The surface covered by the binder is a mostly helical patch on a MarR family transcriptional regulator from Actinomycetes, where exposed proline and aromatic side chains lie among charged ones. The binder is a minibinder of 64 residues with three helices. Every structure and binding outcome described here was computed, and none was measured in an experiment.

Target sequence: MMQRPIGFWLKLVDRLIDEGFDSLLREQRLTRRHWQVLNELSKQAAAVADLDRRLAPFLDAGEPTTRPVLDDLASRRWLEWTTGDHAVLTPQGVDAHAGLHQAVAAHRERVAAGIDGEEYAATLDVLRRMAENLGWVDHPRRTD

Starting binder sequence: SEEEERERESQRLIRRLVEARRAFKEAPDEDEEEAFAAYDEAERELKERHPEGFAFYLEVEADR

This is the structural model for those sequences.
Amino acid sequence: MMQRPIGFWLKLVDRLIDEGFDSLLREQRLTRRHWQVLNELSKQAAAVADLDRRLAPFLDAGEPTTRPVLDDLASRRWLEWTTGDHAVLTPQGVDAHAGLHQAVAAHRERVAAGIDGEEYAATLDVLRRMAENLGWVDHPRRTD
Amino acid sequence: SEEEERERESQRLIRRLVEARRAFKEAPDEDEEEAFAAYDEAERELKERHPEGFAFYLEVEADR
Repeated sequence: MMQRPIGFWLKLVDRLIDEGFDSLLREQRLTRRHWQVLNELSKQAAAVADLDRRLAPFLDAGEPTTRPVLDDLASRRWLEWTTGDHAVLTPQGVDAHAGLHQAVAAHRERVAAGIDGEEYAATLDVLRRMAENLGWVDHPRRTD
Repeated sequence: SEEEERERESQRLIRRLVEARRAFKEAPDEDEEEAFAAYDEAERELKERHPEGFAFYLEVEADR
């Protein structure tokens, strides 16, 4: 096989991971917006306006706000409303989010099927080093 | 304020990048090259003008 450059593989793998992830969510009648909202709420209770502001750039043209997603999650009893127009995950929502993380981890395992851990780790290290060669600077976490 | 204006511009450029990436993903073969160029340009502009906005974009898009 003649070479296919790394850019081909990067774009193909990214697209296929995306498609598999969206399919995983769709099986549970969830969207990427549900996933993003659940991730935000898993960190802390949040005002609806703050969720809308943070996620606004990711909303599709037919999605003016996160409200339909929040209403759906509330109907599932995964979140509840508190005072001040805040949403917080219920214990059921916390469990459902953890289950989604397990499903995402299983998807990552399928992506890596037949690739041993050392080989996968080396691949990640090579990609990181390429990014550094191209001028990327990692932003270390603040510890204060 | 200037800070609010910078935040609005960052959000606009993030939205542009999100939309360009989706268009590239969905582009038919005959449009693929043009869609890629638009996606690449949107990414470059966000990185150059709002590196913190690009970091946020990656955080949201890479969590999968």

In the starting model, the binder's first helix laid Gln11, Ile14, Arg15 and Val18 over the target's Pro57 and Phe58. Phe56, Tyr57, Val60 and Glu61 from its third helix also met Phe58. Nearby, the binder's Arg21, Lys25 and Arg64 formed salt bridges with an acidic patch made by the target's Asp14 and Asp18. Each trial edited the best design so far and was compared with it.

Trial 1 changed Val60 to Met in the third helix, and predicted binding was improved. Valine had rested against the target's Gln36 and Phe58. Methionine kept both contacts and added a backbone hydrogen bond with Gln36. Its longer, flexible side chain may fill this space better than a short, branched one, and it generally suits a helix better. Met60 was carried forward.

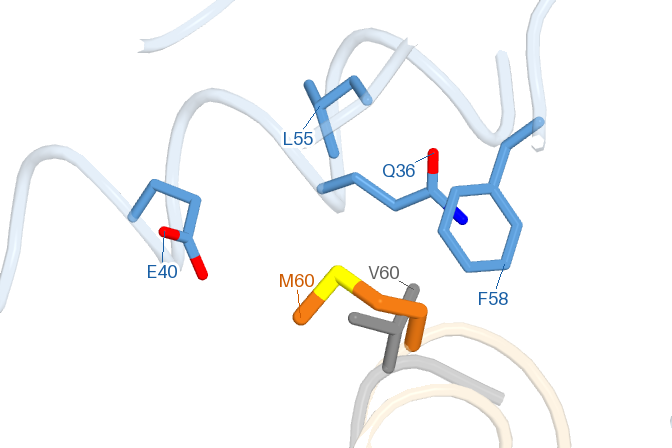
Val60 to Met beside the target's Gln36, Glu40, Leu55 and Phe58, with the old side chain in gray, the new one in orange and target residues in blue. Throughout, dashed lines are the polar contacts of just the one model drawn; the text goes by what most predictions agree on, which may be fewer bonds.

Trial 2 paired Arg22 to Lys, in the first helix, with Asp63 to Leu, in the tail. Predicted affinity rose. Lysine gave up arginine's salt bridge to the target's Asp60, while leucine only grazed the target's Arg108, as aspartate had by this stage. The binder settled into a different position, however, in which its Met60 reached the target's Leu55 and its Ala62 made a backbone hydrogen bond with Arg108. The gain may have come from this reseating, though neither edit can be credited alone. Both were kept.

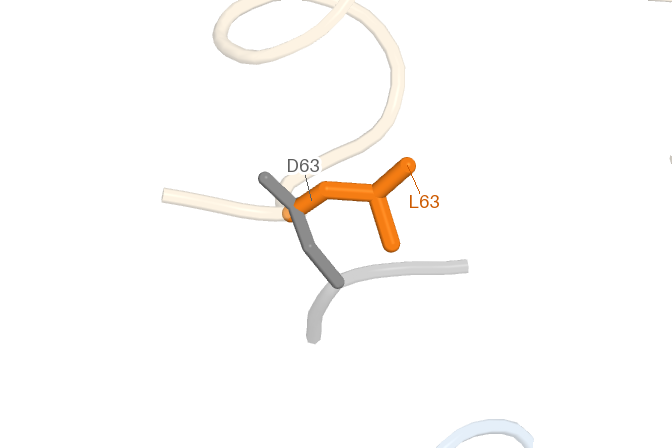
Asp63 to Leu, with no target residue near enough to be drawn.

Trial 3 combined Gln11 to Leu in the first helix with Glu32 to Tyr and Glu34 to Arg in the second. The result was expected to be a much weaker binder. Leucine lay against the target's Arg53, Arg54 and Pro57 but could not make glutamine's hydrogen bond to the Arg53 backbone. Tyrosine leaned on the target's Lys11, which glutamate had only brushed, and position 34 stayed clear of the target. These contacts did not explain so large a loss, and the edits were dropped.

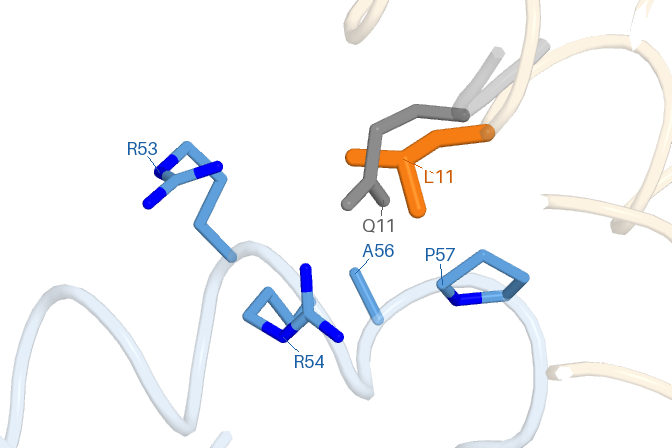
Gln11 to Leu beside the target's Arg53, Arg54, Ala56 and Pro57.

With Glu34 to Arg alone, in trial 4, predicted binding was essentially unchanged. Neither side chain held a lasting contact with the target, which probably explains why even a charge reversal was tolerated. The edit was not adopted.

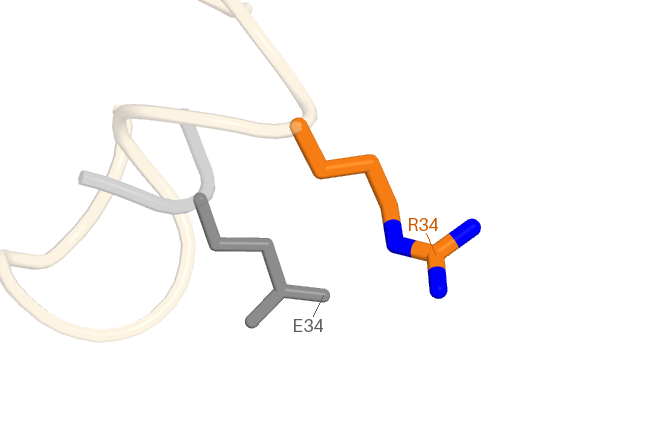
Glu34 to Arg, with no target residue within drawing range.

Trial 5 changed Glu32 to Phe, and predicted affinity fell sharply. Glutamate had skimmed the target's Lys11, whereas phenylalanine skimmed the target's Arg15, with the binder displaced. An acid may have suited these basic neighbors better, but such faint contacts were thin evidence for a cause. Glu32 stayed.

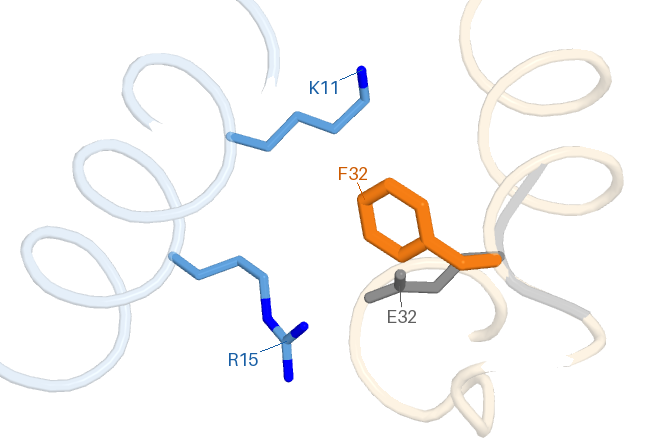
Glu32 to Phe near the target's Lys11 and Arg15, with the old binder laid onto the new pose.

Trial 6 made Glu32 to Met and Glu59 to Trp, leaving a design far less likely to bind, by the model. It could not be placed reliably on the target, so no new contacts could be read. Glu59, in the binder's third helix, had formed a backbone hydrogen bond with the target's Trp35 and a salt bridge with Lys43, despite lying near the like charge of Glu40. Tryptophan cannot make that salt bridge, but either edit could have caused the loss. Both were discarded.

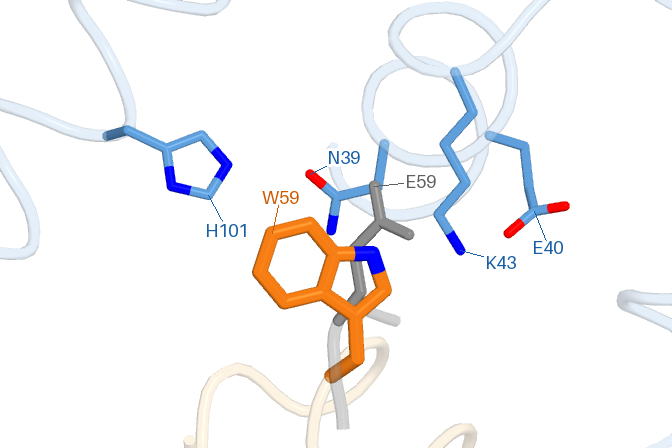
Glu59 to Trp among the target's Asn39, Glu40, Lys43 and His101.

Gln11 to Leu and Glu32 to Tyr made up trial 7, which was far inferior by the score. Leucine again traded the hydrogen bond for contact with the target's Arg53, Arg54 and Pro57, and tyrosine again met the target's Lys11. The binder's Arg21 also gained a salt bridge to the target's Asp14. The pair was rejected, and it showed that the loss in trial 3 had not required Arg34.

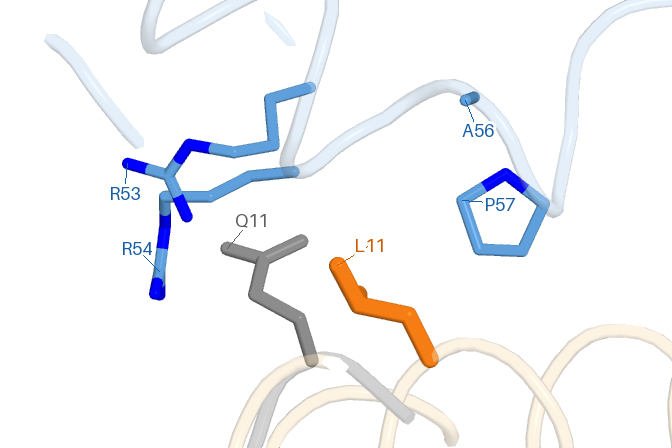
Gln11 to Leu with the target's Arg53, Arg54, Ala56 and Pro57.

Trial 8 tested Glu32 to Tyr by itself, and predicted binding was greatly reduced. Where glutamate had lightly touched the target's Lys11, the tyrosine variant had no dependable docked position. The edit was set aside. It was harmful enough in this background to plausibly account for trials 3 and 7, which left the effect of Leu11 open.

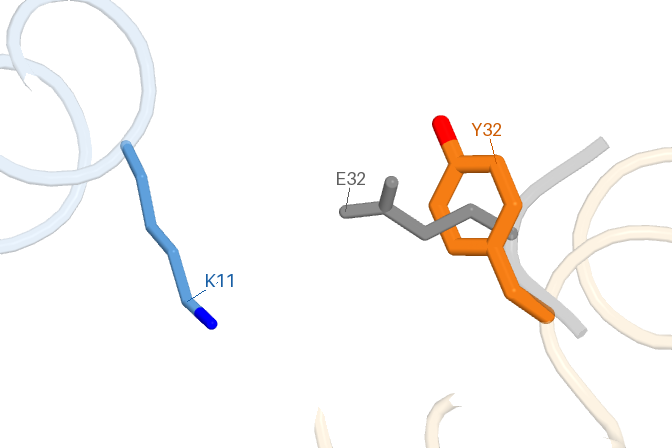
Glu32 to Tyr near the target's Lys11.

In trial 9, Arg44 to Tyr, Phe56 to Lys and Glu59 to Leu together gave a steep fall in predicted affinity. The model found no convincing placement for the variant. Arg44, in the second helix, had hydrogen-bonded to the target's His139. Phe56 had nestled against the target's Glu40, Arg54 and Phe58, and Glu59 had paired with Lys43. Putting a charge in place of the ring and removing the salt bridge were both plausible costs, but their shares could not be separated. None of the edits was kept.

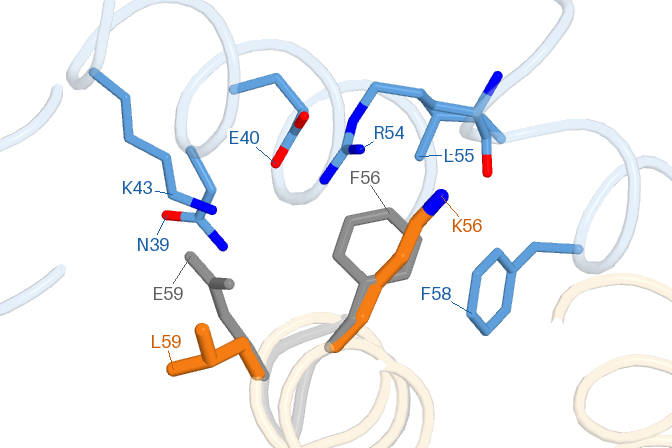
Phe56 to Lys and Glu59 to Leu near the target's Asn39, Glu40, Lys43, Arg54, Leu55 and Phe58, with the variant laid onto the earlier design's pose.

Trial 10 changed three neighbors in the second helix, Glu32 to Tyr, Glu33 to Ala and Glu34 to Arg. This design was more likely to bind, by the model. None of the new side chains engaged the target steadily. Instead, the binder's Phe36 gained contact with the target's Trp136, and its Glu59 and Met60 with the target's Asn39.

Replacing this run of acids may have altered how the helix sat. Ala33 was the only edit not tried before, but it was never tested alone, so the benefit belongs to the combination. Tyr32, damaging by itself, was evidently acceptable in this company. All three were carried forward.

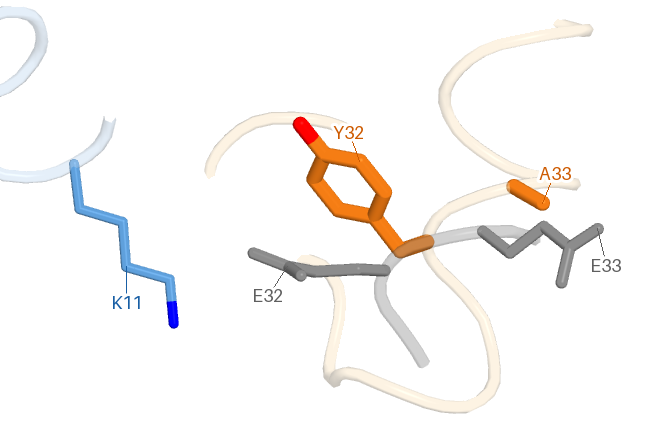
Glu32 to Tyr and Glu33 to Ala, with the target's Lys11.

Trial 11 brought together Gln11 to Asn, Glu19 to Ala and Phe56 to Leu, and predicted binding was much reduced. Asparagine touched the target's Pro57, as glutamine now did, and position 19 in the first helix made no firm contact in either form. Leu56 kept the target's Phe58 but no longer reached Glu40 or Arg54. The binder moved, gaining salt bridges from its Glu7 and Arg21 but losing hydrogen bonds from its Arg15 and Glu59, along with the contact to the target's Trp136. The smaller side chain at 56 was a reasonable but unproven suspect. The edits were dropped.

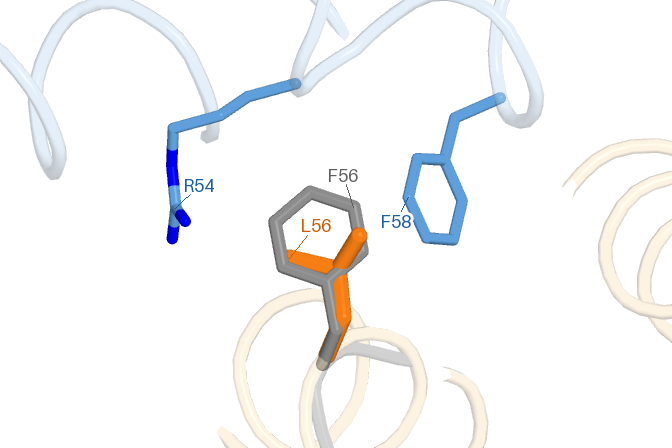
Phe56 to Leu beside the target's Arg54 and Phe58, with the old binder laid onto the new pose.

Ala62 to Tyr, in trial 12, produced what was expected to be a far weaker binder. Alanine, just past the third helix, had tucked against the target's Phe21 and Trp35, with a backbone hydrogen bond to Arg108. With tyrosine, the modelled arrangement became uncertain. A space that suited a methyl group probably could not take a phenol ring, and Ala62 was retained.

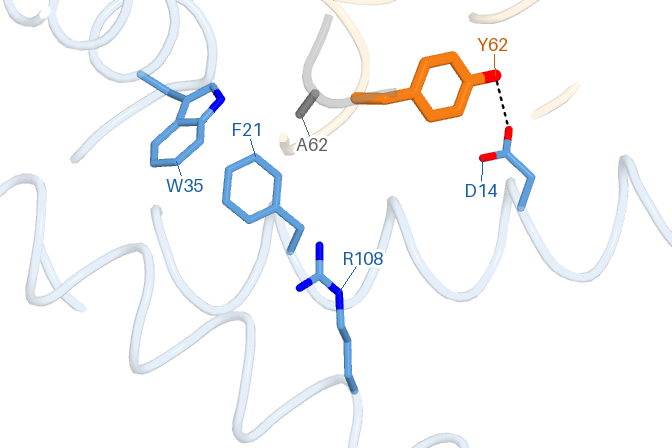
Ala62 to Tyr among the target's Asp14, Phe21, Trp35 and Arg108.

Trial 13 made Gln11 to Leu on its own, and predicted affinity rose. Glutamine in this background touched only the target's Pro57, so it had no hydrogen bond to give up. Leucine reached Arg53 and Arg54 as well, presumably fitting against the nonpolar stems of their side chains. The binder's Glu7 gained a salt bridge to Arg53, although its Ala62 lost the hydrogen bond to Arg108. Leu11 was kept, showing that an edit from a rejected combination can merit a separate test.

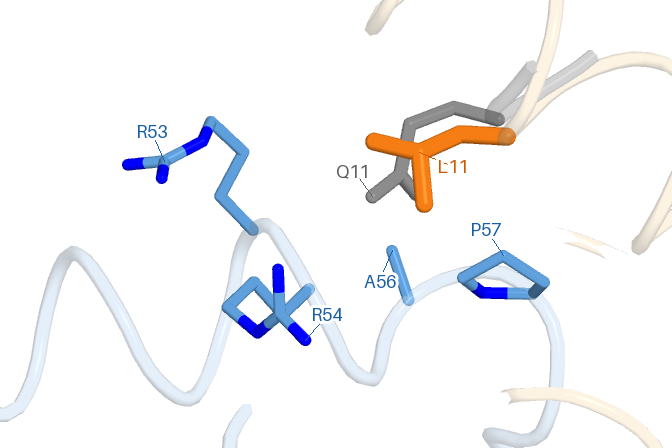
Gln11 to Leu against the target's Arg53, Arg54, Ala56 and Pro57.

Trial 14 tried Leu11 to Asn, Ile14 to Val and Lys47 to Arg, and proved inferior by the score. Asparagine held the target's Pro57 but let go of Arg53 and Arg54. Valine still met Pro57 and Phe58, and position 47 in the second helix remained out of contact. The binder's Phe56 also lost touch with the target's Glu40. Thinner nonpolar coverage from the first helix was a likely cause, though no edit was isolated. None was adopted.

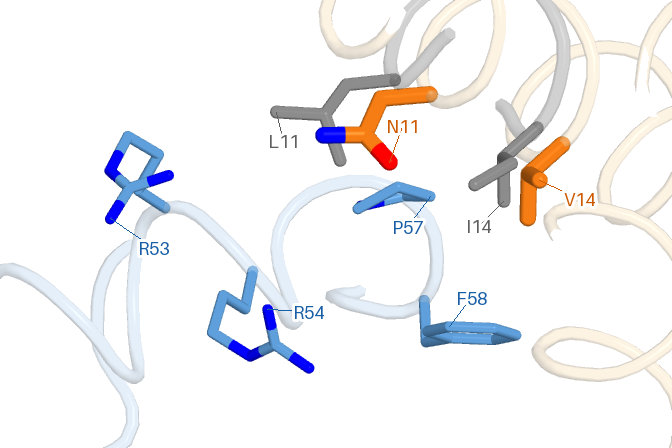
Leu11 to Asn and Ile14 to Val beside the target's Arg53, Arg54, Pro57 and Phe58.

Predicted binding was reduced in trial 15, which changed Val18 to Gly and Phe36 to Trp. Glycine lost valine's contact with the target's Phe58, while tryptophan met the target's Trp136 just as phenylalanine had. Elsewhere, the binder's Tyr57 reached Phe58 and its Glu61 formed a salt bridge with the target's Arg32. These gains may have been outweighed by the missing side chain and by glycine's tendency to loosen a helix. Both edits were discarded.

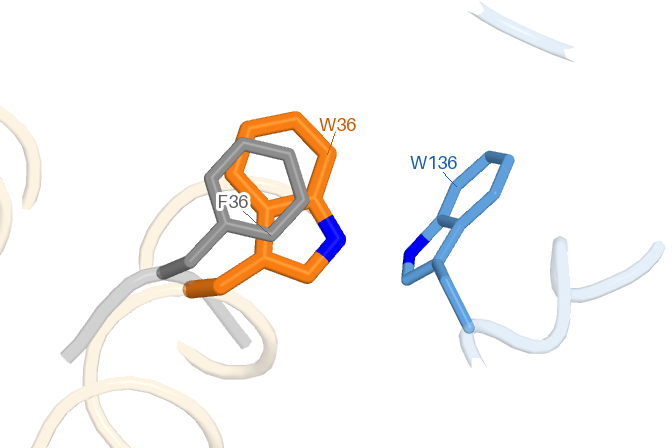
Phe36 to Trp next to the target's Trp136.

Trial 16 returned Met60 to Val, and predicted affinity fell. Valine still touched the target's Gln36, Leu55 and Phe58, and the binder's Tyr57 gained contact with Phe58. However, the backbone hydrogen bond to Gln36 disappeared, as did the one between the binder's Glu59 and the target's Trp35. This mirrored trial 1 and suggested that methionine helps seat the end of the helix. Met60 stayed.

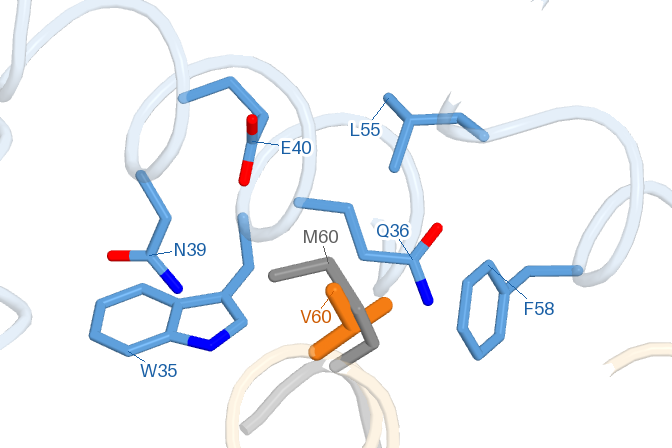
Met60 to Val among the target's Trp35, Gln36, Asn39, Glu40, Leu55 and Phe58.

Trial 17 combined Ile14 to Leu with Ala62 to Gly, and the design was much less likely to bind, by the model. Leu14 kept the target's Pro57 and Phe58, but the binder's Leu11 lost Arg53 and Arg54. Glycine only brushed the target's Phe21 and Trp35, whereas alanine had sat firmly against Phe21. The binder's Glu61 gained a salt bridge to the target's Arg32. Either the altered branching at 14 or the missing methyl at 62 could have loosened the fit, and neither edit was kept.

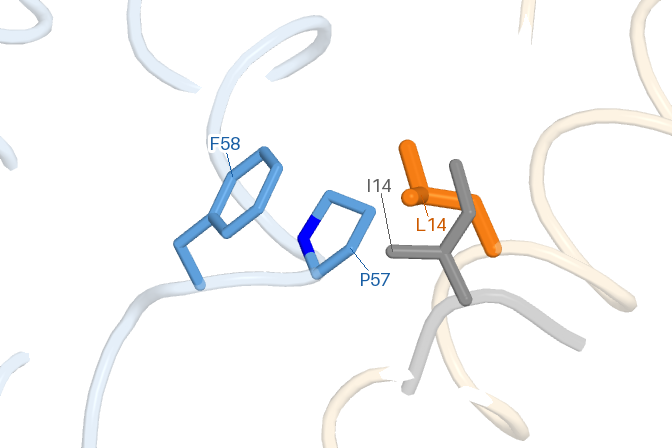
Ile14 to Leu over the target's Pro57 and Phe58.

The best design overall came from trial 13, carrying Gln11 to Leu, Arg22 to Lys, Glu32 to Tyr, Glu33 to Ala, Glu34 to Arg, Val60 to Met and Asp63 to Leu. Its interface was modelled with confidence, and it was expected to be a far stronger binder than the start.

Final binder sequence: SEEEERERESLRLIRRLVEARKAFKEAPDEDYARAFAAYDEAERELKERHPEGFAFYLEMEALR

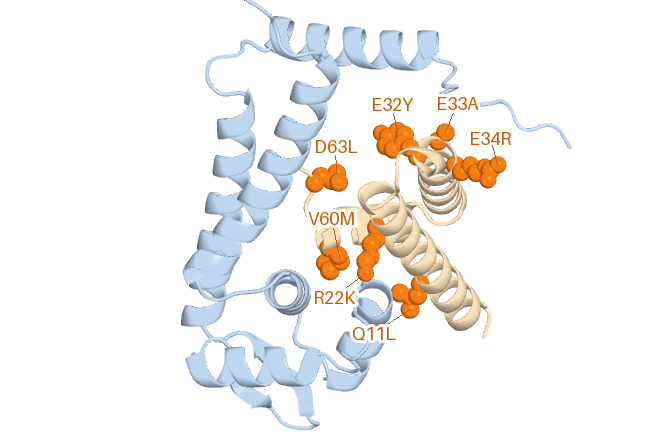
The final complex, with the target in pale blue, the binder in pale orange and side chains that differ from the start as orange spheres.

Against this target, the predictions favor a binder that surrounds the target's Pro57 and Phe58 with nonpolar side chains. Leucine at binder position 11 and methionine at 60 have the clearest support, since each improved predicted binding as a single edit. Ile14, Val18 and the aromatic Phe56 complete that cover, though they were changed only in combinations. Position 62 appears to need a small side chain, alanine, against the target's Phe21, while the binder's Phe36 meets the target's Trp136.

Around this core, the favored model pairs the binder's Glu7 with the target's Arg53, Glu59 with Lys43, and Lys25 with Asp14 and Asp18, while the binder's Arg15 hydrogen-bonds to the target's backbone at Pro57 and Leu59. The predictions argue against bulk at binder position 62 and against a lone aromatic substitution at 32, where tyrosine succeeded only alongside Ala33 and Arg34. More tentatively, they discourage shrinking the nonpolar core, removing Glu59, or counting on added salt bridges to make up for a looser fit.